Mutations in a nanobody against a mycobacterial Asp23/Gls24 family protein

The starting design is a 119-residue nanobody that rests its three binding loops, the CDRs, against a helix and the adjoining loop and strand of an Asp23/Gls24 family envelope stress response protein from Mycobacterium. All structures are predicted, and every binding outcome is computed from them rather than measured.

Target sequence: MTDKGPGGEDEKFSRGSTVVHDRVAQRLAVQAALETEHVCPHSSGLDKITGKALPHAQLTVRGNRVRGDVKVAVQWPAPAVQVARNVQRNVVRALSGLAGFDVDDVDVTVAHVSRVSSRRVQ

Starting nanobody sequence: EVQLLESGGGLVQPGGSLRLSCAASGRLSIFRILAWFRQAPGKERELVSEILGRRYIYYADSVKGRFTISRDNSKNTLYLQMNSLKPEDTAVYYCNATRVIDGVPYSYWGQGTLVTVSS

Folding the sequences together gives this model.
Amino acid sequence: MTDKGPGGEDEKFSRGSTVVHDRVAQRLAVQAALETEHVCPHSSGLDKITGKALPHAQLTVRGNRVRGDVKVAVQWPAPAVQVARNVQRNVVRALSGLAGFDVDDVDVTVAHVSRVSSRRVQ
Amino acid sequence: EVQLLESGGGLVQPGGSLRLSCAASGRLSIFRILAWFRQAPGKERELVSEILGRRYIYYADSVKGRFTISRDNSKNTLYLQMNSLKPEDTAVYYCNATRVIDGVPYSYWGQGTLVTVSS
Repeated sequence: MTDKGPGGEDEKFSRGSTVVHDRVAQRLAVQAALETEHVCPHSSGLDKITGKALPHAQLTVRGNRVRGDVKVAVQWPAPAVQVARNVQRNVVRALSGLAGFDVDDVDVTVAHVSRVSSRRVQ
Repeated sequence: EVQLLESGGGLVQPGGSLRLSCAASGRLSIFRILAWFRQAPGKERELVSEILGRRYIYYADSVKGRFTISRDNSKNTLYLQMNSLKPEDTAVYYCNATRVIDGVPYSYWGQGTLVTVSS
């Protein structure tokens, strides 16, 4: 069987069942986490290169089912437990409603608490 | 083409109960998000409750503890049990369902059912 090389979009969108799904799921999860109140980005100059930047998602897609975890940084002061629940809701909504995954289990961890500034304007 | 039809709205006194139903014309299991929204006169439509993924259920703070969302896949029907109704629950209630086909999300809305809570 002769397979002409890739042409970018010469393959159908239904190829979305490839390994690319893990990256799509992780990108959506990071975006949804950042949109959650009290979640903030956290990184040093090299953290994004080394994969230590927050939010960080480790998600596995098998078939259409997604599971894994998301680590976030929270801007202090904030109710960490409630923020984690809000992140989980936003992540699961994005994975289900934008990508159509059958979300099984997504754990959220607050891995860092930022004290940089709780700039409450008074 | 999926159609959603709400029923069970009506006039009820404060403290009363209603159960809303949303019948789908196809399999309910194809949807990744099932939700109830409501819109009161002069207000923006707001999310009341939703089922996300396999096991995540959300309720708006204003209805938590009084309303219960559920689904019955064998009847292809989404429900909203509304207890301890208040005048501020008066609204048109809409069923909403989201599926994704070939990477494209599609959102489907019912026509709505009116709930009036008044003495």

Residues are numbered sequentially along each chain, not by an antibody scheme. The nanobody's CDR2 supplies most contacts: Glu50, Leu52, Tyr56 and Tyr58 face the target helix around Gln88 to Arg93, while Arg54 and Arg55 meet target residues Asp102 to Asp105. Arg32 and Ile33 of CDR1 and Val100 of CDR3 gather near the helix's end.

Leu52Glu is a probable impairment, and a large one. The nanobody's Leu52 lies against target Val92 and Arg93, whereas the mutant has no reliable binding geometry. Glutamate could in principle pair with the arginine, but placing a charge against the valine probably costs more.

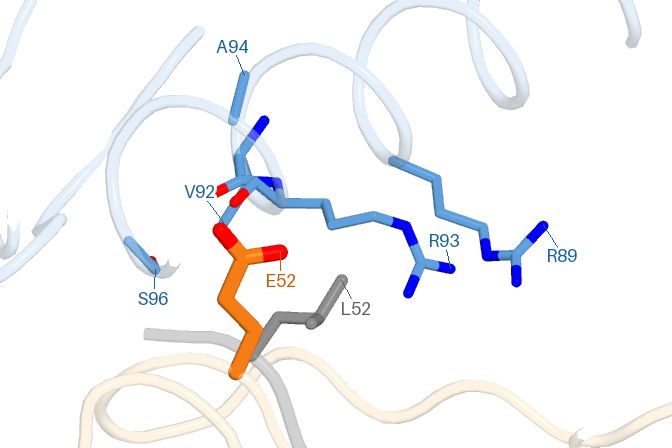
Leu52Glu overlaid on the earlier pose near target Arg89, Val92 and Arg93, with the old side chain gray, the new one orange and target residues blue. Dashes in these pictures mark polar contacts in a single prediction; a bond that most other predictions lack is treated as absent in the text.

With Leu52Gly, predicted binding deteriorates sharply versus the best design so far, and the complex is again uncertain. Glycine adds no charge but removes the side chain covering target Val92 and Arg93, suggesting that the nonpolar contact itself matters.

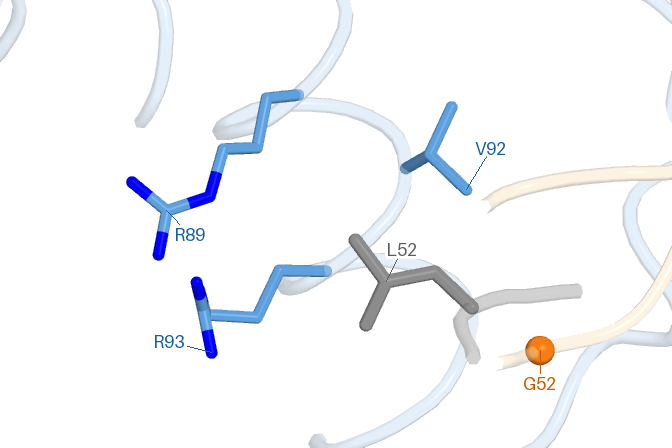
Leu52Gly overlaid on the earlier pose, with target Arg89, Val92 and Arg93.

The Val100Tyr mutant is predicted to engage the target far less strongly. The nanobody's Val100 touches target Ala99 and Gly100, where the helix gives way to a loop. No dependable pose emerges with tyrosine, whose ring may be too large for this close approach to the backbone.

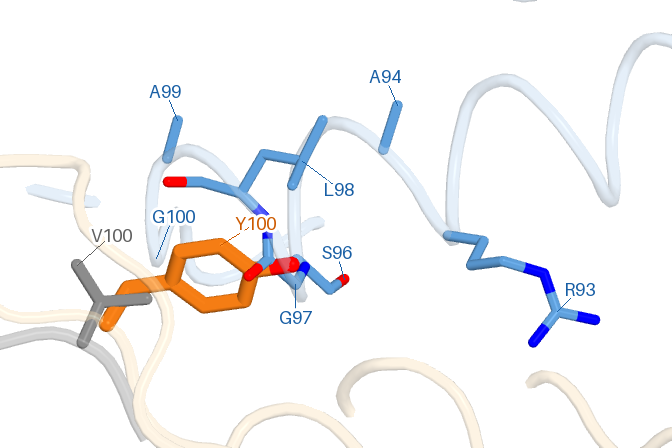
Val100Tyr overlaid on the earlier pose, beside target Gly97, Ala99 and Gly100.

Introducing Arg32Lys + Glu50Arg greatly loosens the modelled grip and leaves the placement unresolved. The nanobody's Arg32 contacts target Ser96, Gly100 and Asp102 and hydrogen-bonds to the Gly100 backbone, while Glu50 forms salt bridges with target Arg89 and Arg93. Reversing that charge plausibly turns attraction into repulsion, although this mutant alone cannot separate the two changes.

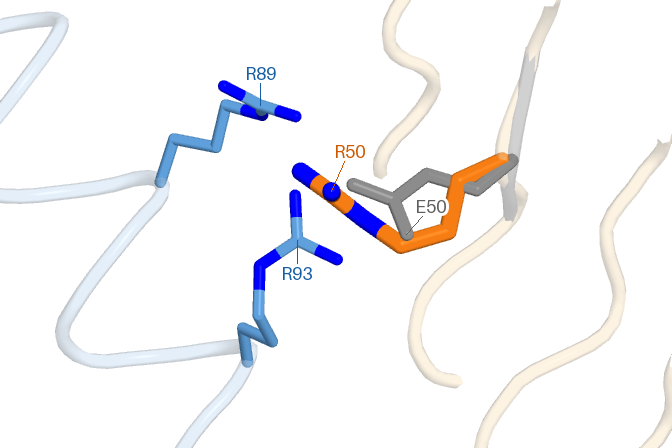
Glu50Arg overlaid on the earlier pose, facing target Arg89 and Arg93.

In this model, Tyr56Arg appears to leave the nanobody much worse at binding. Tyr56 rests on target Gln88 and Val92 and hydrogen-bonds to the backbone of Val106, linking helix and strand. The mutant cannot be placed with confidence, perhaps because a flexible, charged chain is a poor substitute for a flat ring against valine.

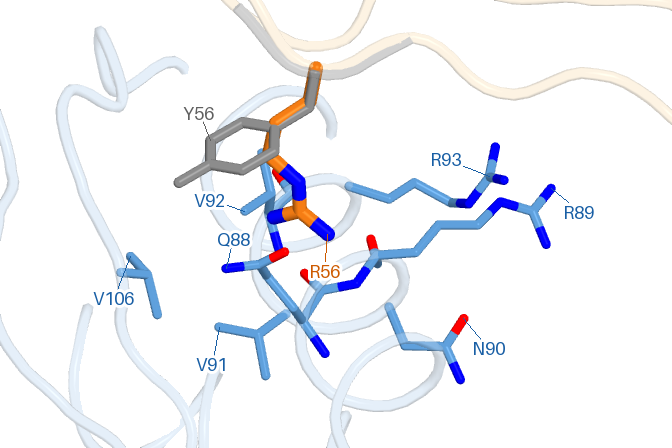
Tyr56Arg overlaid on the earlier pose, among target Gln88, Val92 and Val106.

With Arg32Ser present, the nanobody's hold is expected to loosen, though less severely than in the preceding mutants. Its pose is still uncertain. Serine probably cannot reach across target Ser96, Gly100 and Asp102 as arginine does, and it offers the aspartate no positive charge.

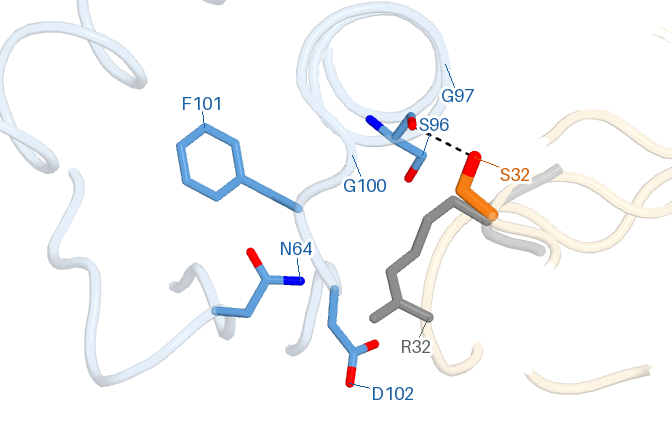
Arg32Ser near target Ser96, Gly100 and Asp102.

Leu52Ala is a probable large impairment, with no well-defined complex. Alanine keeps the position nonpolar, but a single methyl group seems too small to replace leucine against target Val92 and Arg93.

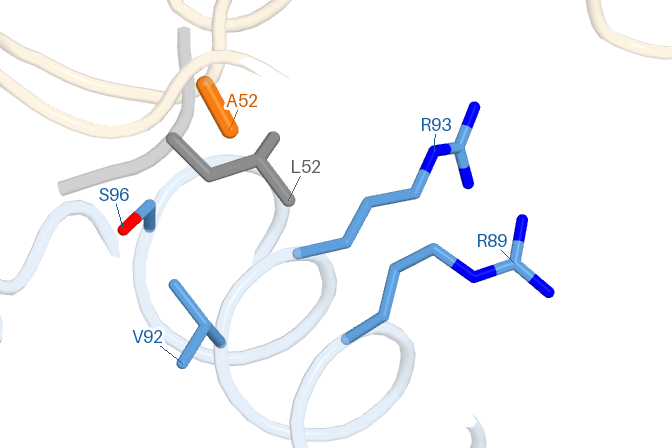
Leu52Ala beside target Val92 and Arg93.

With Val100Ile, computed binding falls far below that of the best design so far. Only one carbon is added to the side chain touching target Ala99 and Gly100, yet no convincing pose remains. A tight size limit would fit both this result and the tyrosine one, but the contacts do not explain so large an effect.

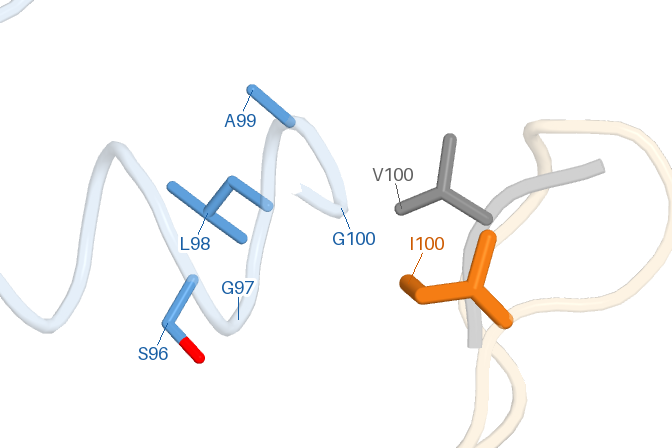
Val100Ile near target Gly97, Ala99 and Gly100.

The Arg54Asp + Tyr58Gln mutant is predicted to engage the target much less strongly, and its orientation is unsettled. The nanobody's Arg54 forms a salt bridge with target Asp102 and a backbone hydrogen bond with Val103, while lying close to the like-charged Arg65. Tyr58 leans on target Arg89. Aspartate might suit Arg65 but repel Asp102, and glutamine gives up the aromatic surface, so either mutation could be responsible.

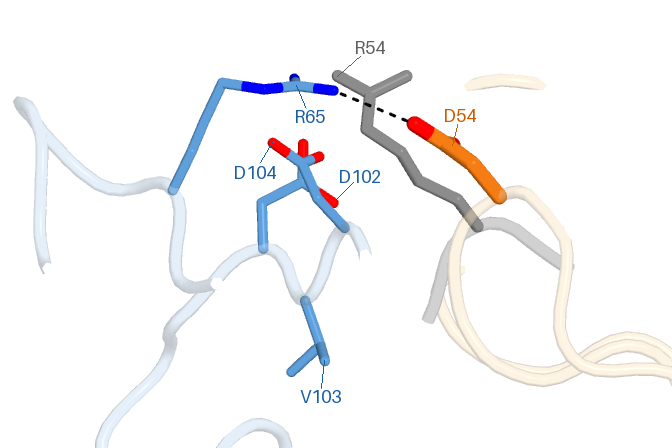
Arg54Asp among target Arg65, Asp102, Val103 and Asp104.

Introducing Arg32Lys alone improves the predicted grip. Lysine keeps the contacts with target Ser96 and Gly100 and, in place of the hydrogen bond to the Gly100 backbone, forms a salt bridge with Asp102. The nanobody's Arg54 loses its own contact and salt bridge with that aspartate, which may be better served from CDR1. The result also points to Glu50Arg as the damaging half of the earlier pair. Lys32 is carried forward in the new best design so far.

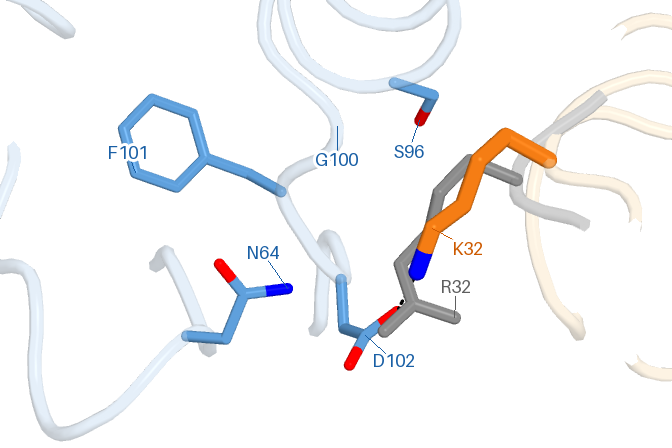
Arg32Lys with target Ser96, Gly100 and Asp102.

In this model, Lys32Gln + Thr98Asn appears to make binding much worse and yields no trustworthy arrangement. Neutral glutamine cannot keep the salt bridge to target Asp102, while the nanobody's Thr98, in CDR3, only grazes target Gly97. The lost charge is the more obvious explanation, but neither mutation is tested alone.

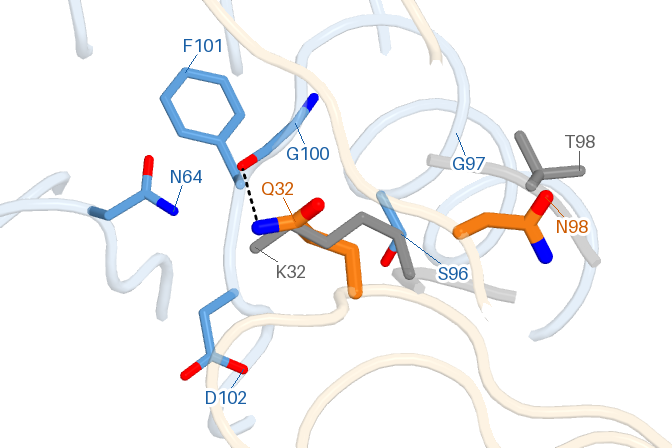
Lys32Gln + Thr98Asn near target Ser96, Gly97, Gly100 and Asp102.

With Lys32Met + Tyr56Arg, the hold is expected to loosen greatly, and the pose is again undetermined. Methionine resembles lysine in length but has no charge for target Asp102, and arginine removes the ring lying on target Gln88 and Val92. Because Tyr56Arg is already very unfavorable alone, this mutant says little about methionine.

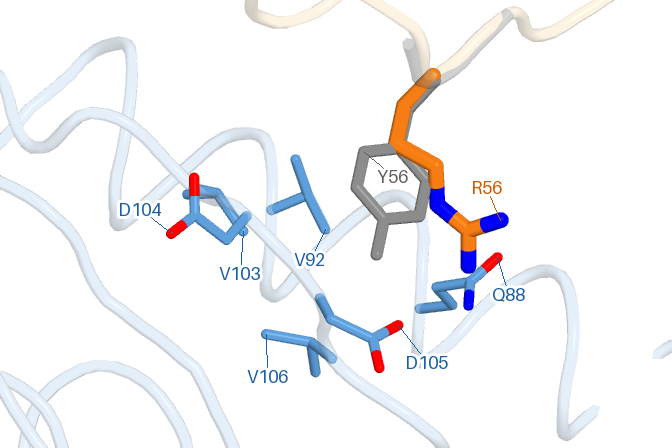
Tyr56Arg overlaid on the earlier pose, with target Gln88, Val92 and Val106.

Leu52Gln is a probable large impairment. In the best design so far, Leu52 touches target Arg89 as well as Val92 and Arg93, whereas the mutant has no credible docked position. Glutamine is roughly leucine's size and uncharged, so the site appears to need nonpolar character as well as bulk.

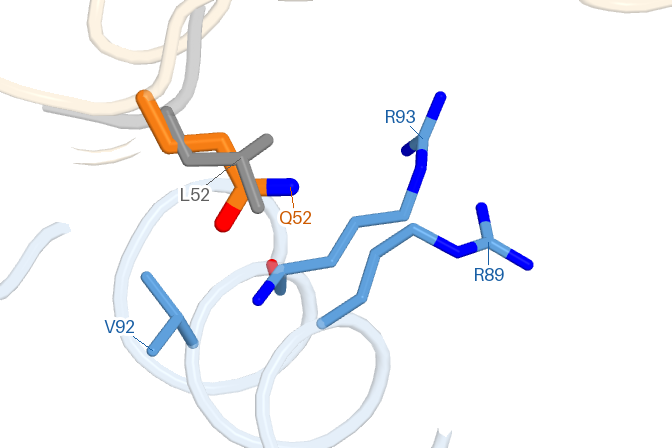
Leu52Gln overlaid on the earlier pose, against target Arg89, Val92 and Arg93.

With Gly53Ser, predicted binding improves over the best design so far. The nanobody's Gly53 only brushes target Ser96, but serine sits against target Val103 and hydrogen-bonds to its backbone. Tyr56 also gains contact with Val103, and Arg54 recovers its salt bridge to Asp102. A small polar side chain seems to fill unused space and secure CDR2 against this loop. Ser53 is carried forward with Lys32.

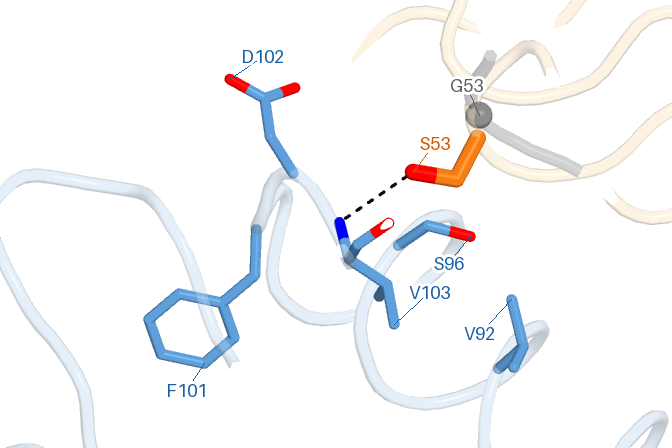
Gly53Ser near target Ser96, Asp102 and Val103.

The Leu52Ile + Tyr58Phe mutant is predicted to engage the target more strongly than the best design so far. Isoleucine keeps leucine's contacts with target Val92 and Arg93 but not with Arg89. Phenylalanine gives up the hydrogen bonds that Tyr58 by now makes to target Gln88 and the Arg89 backbone, stays against Arg89 and adds contact with Val92. The salt bridge from the nanobody's Arg54 to Asp102 disappears again. Better nonpolar coverage of Val92 may outweigh these losses, though neither mutation can be credited separately. Both are kept.

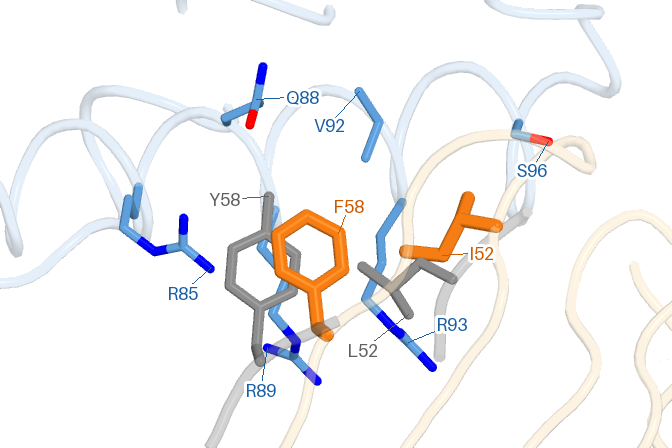
Leu52Ile + Tyr58Phe along target Gln88, Arg89, Val92 and Arg93.

The best design overall carries Arg32Lys + Leu52Ile + Gly53Ser + Tyr58Phe. It is predicted to bind far better than the starting design, with moderate confidence in the modelled interface.

Final nanobody sequence: EVQLLESGGGLVQPGGSLRLSCAASGRLSIFKILAWFRQAPGKERELVSEIISRRYIFYADSVKGRFTISRDNSKNTLYLQMNSLKPEDTAVYYCNATRVIDGVPYSYWGQGTLVTVSS

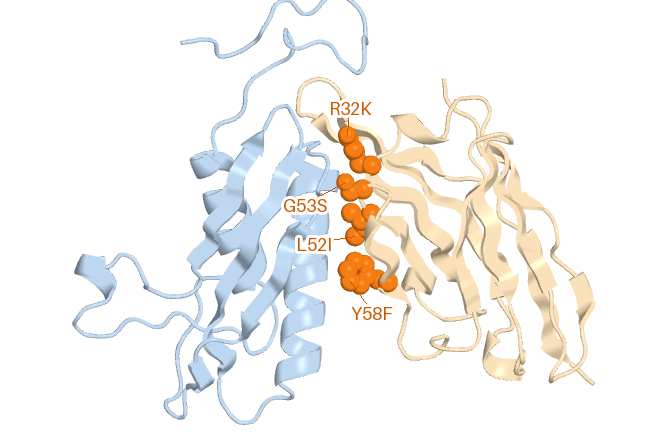
The whole final complex, with the target pale blue, the nanobody pale orange and side chains that differ from the start as orange spheres.

The predictions favor a binder that covers target Val92 with nonpolar side chains and complements the charges on either side. On the nanobody, this means leucine or isoleucine at 52 and aromatic rings at 56 and 58, with Tyr56 also hydrogen-bonding to the target strand. Glu50 pairs with target Arg89 and Arg93, while a long, positive side chain at 32, preferably lysine, pairs with target Asp102. Serine at 53 adds a hydrogen bond to the target's Val103 backbone, and valine at 100 suits the end of the helix.

The predictions disfavor small, polar or charged residues at nanobody position 52, arginine at 56, serine at 32 and enlargement of Val100. Reversing the charge at 50 and placing other neutral residues at 32 also look unfavorable, although that evidence comes from paired mutations. The salt bridge from Arg54 and the hydrogen bonds from Tyr58 appear dispensable, since the best design has neither.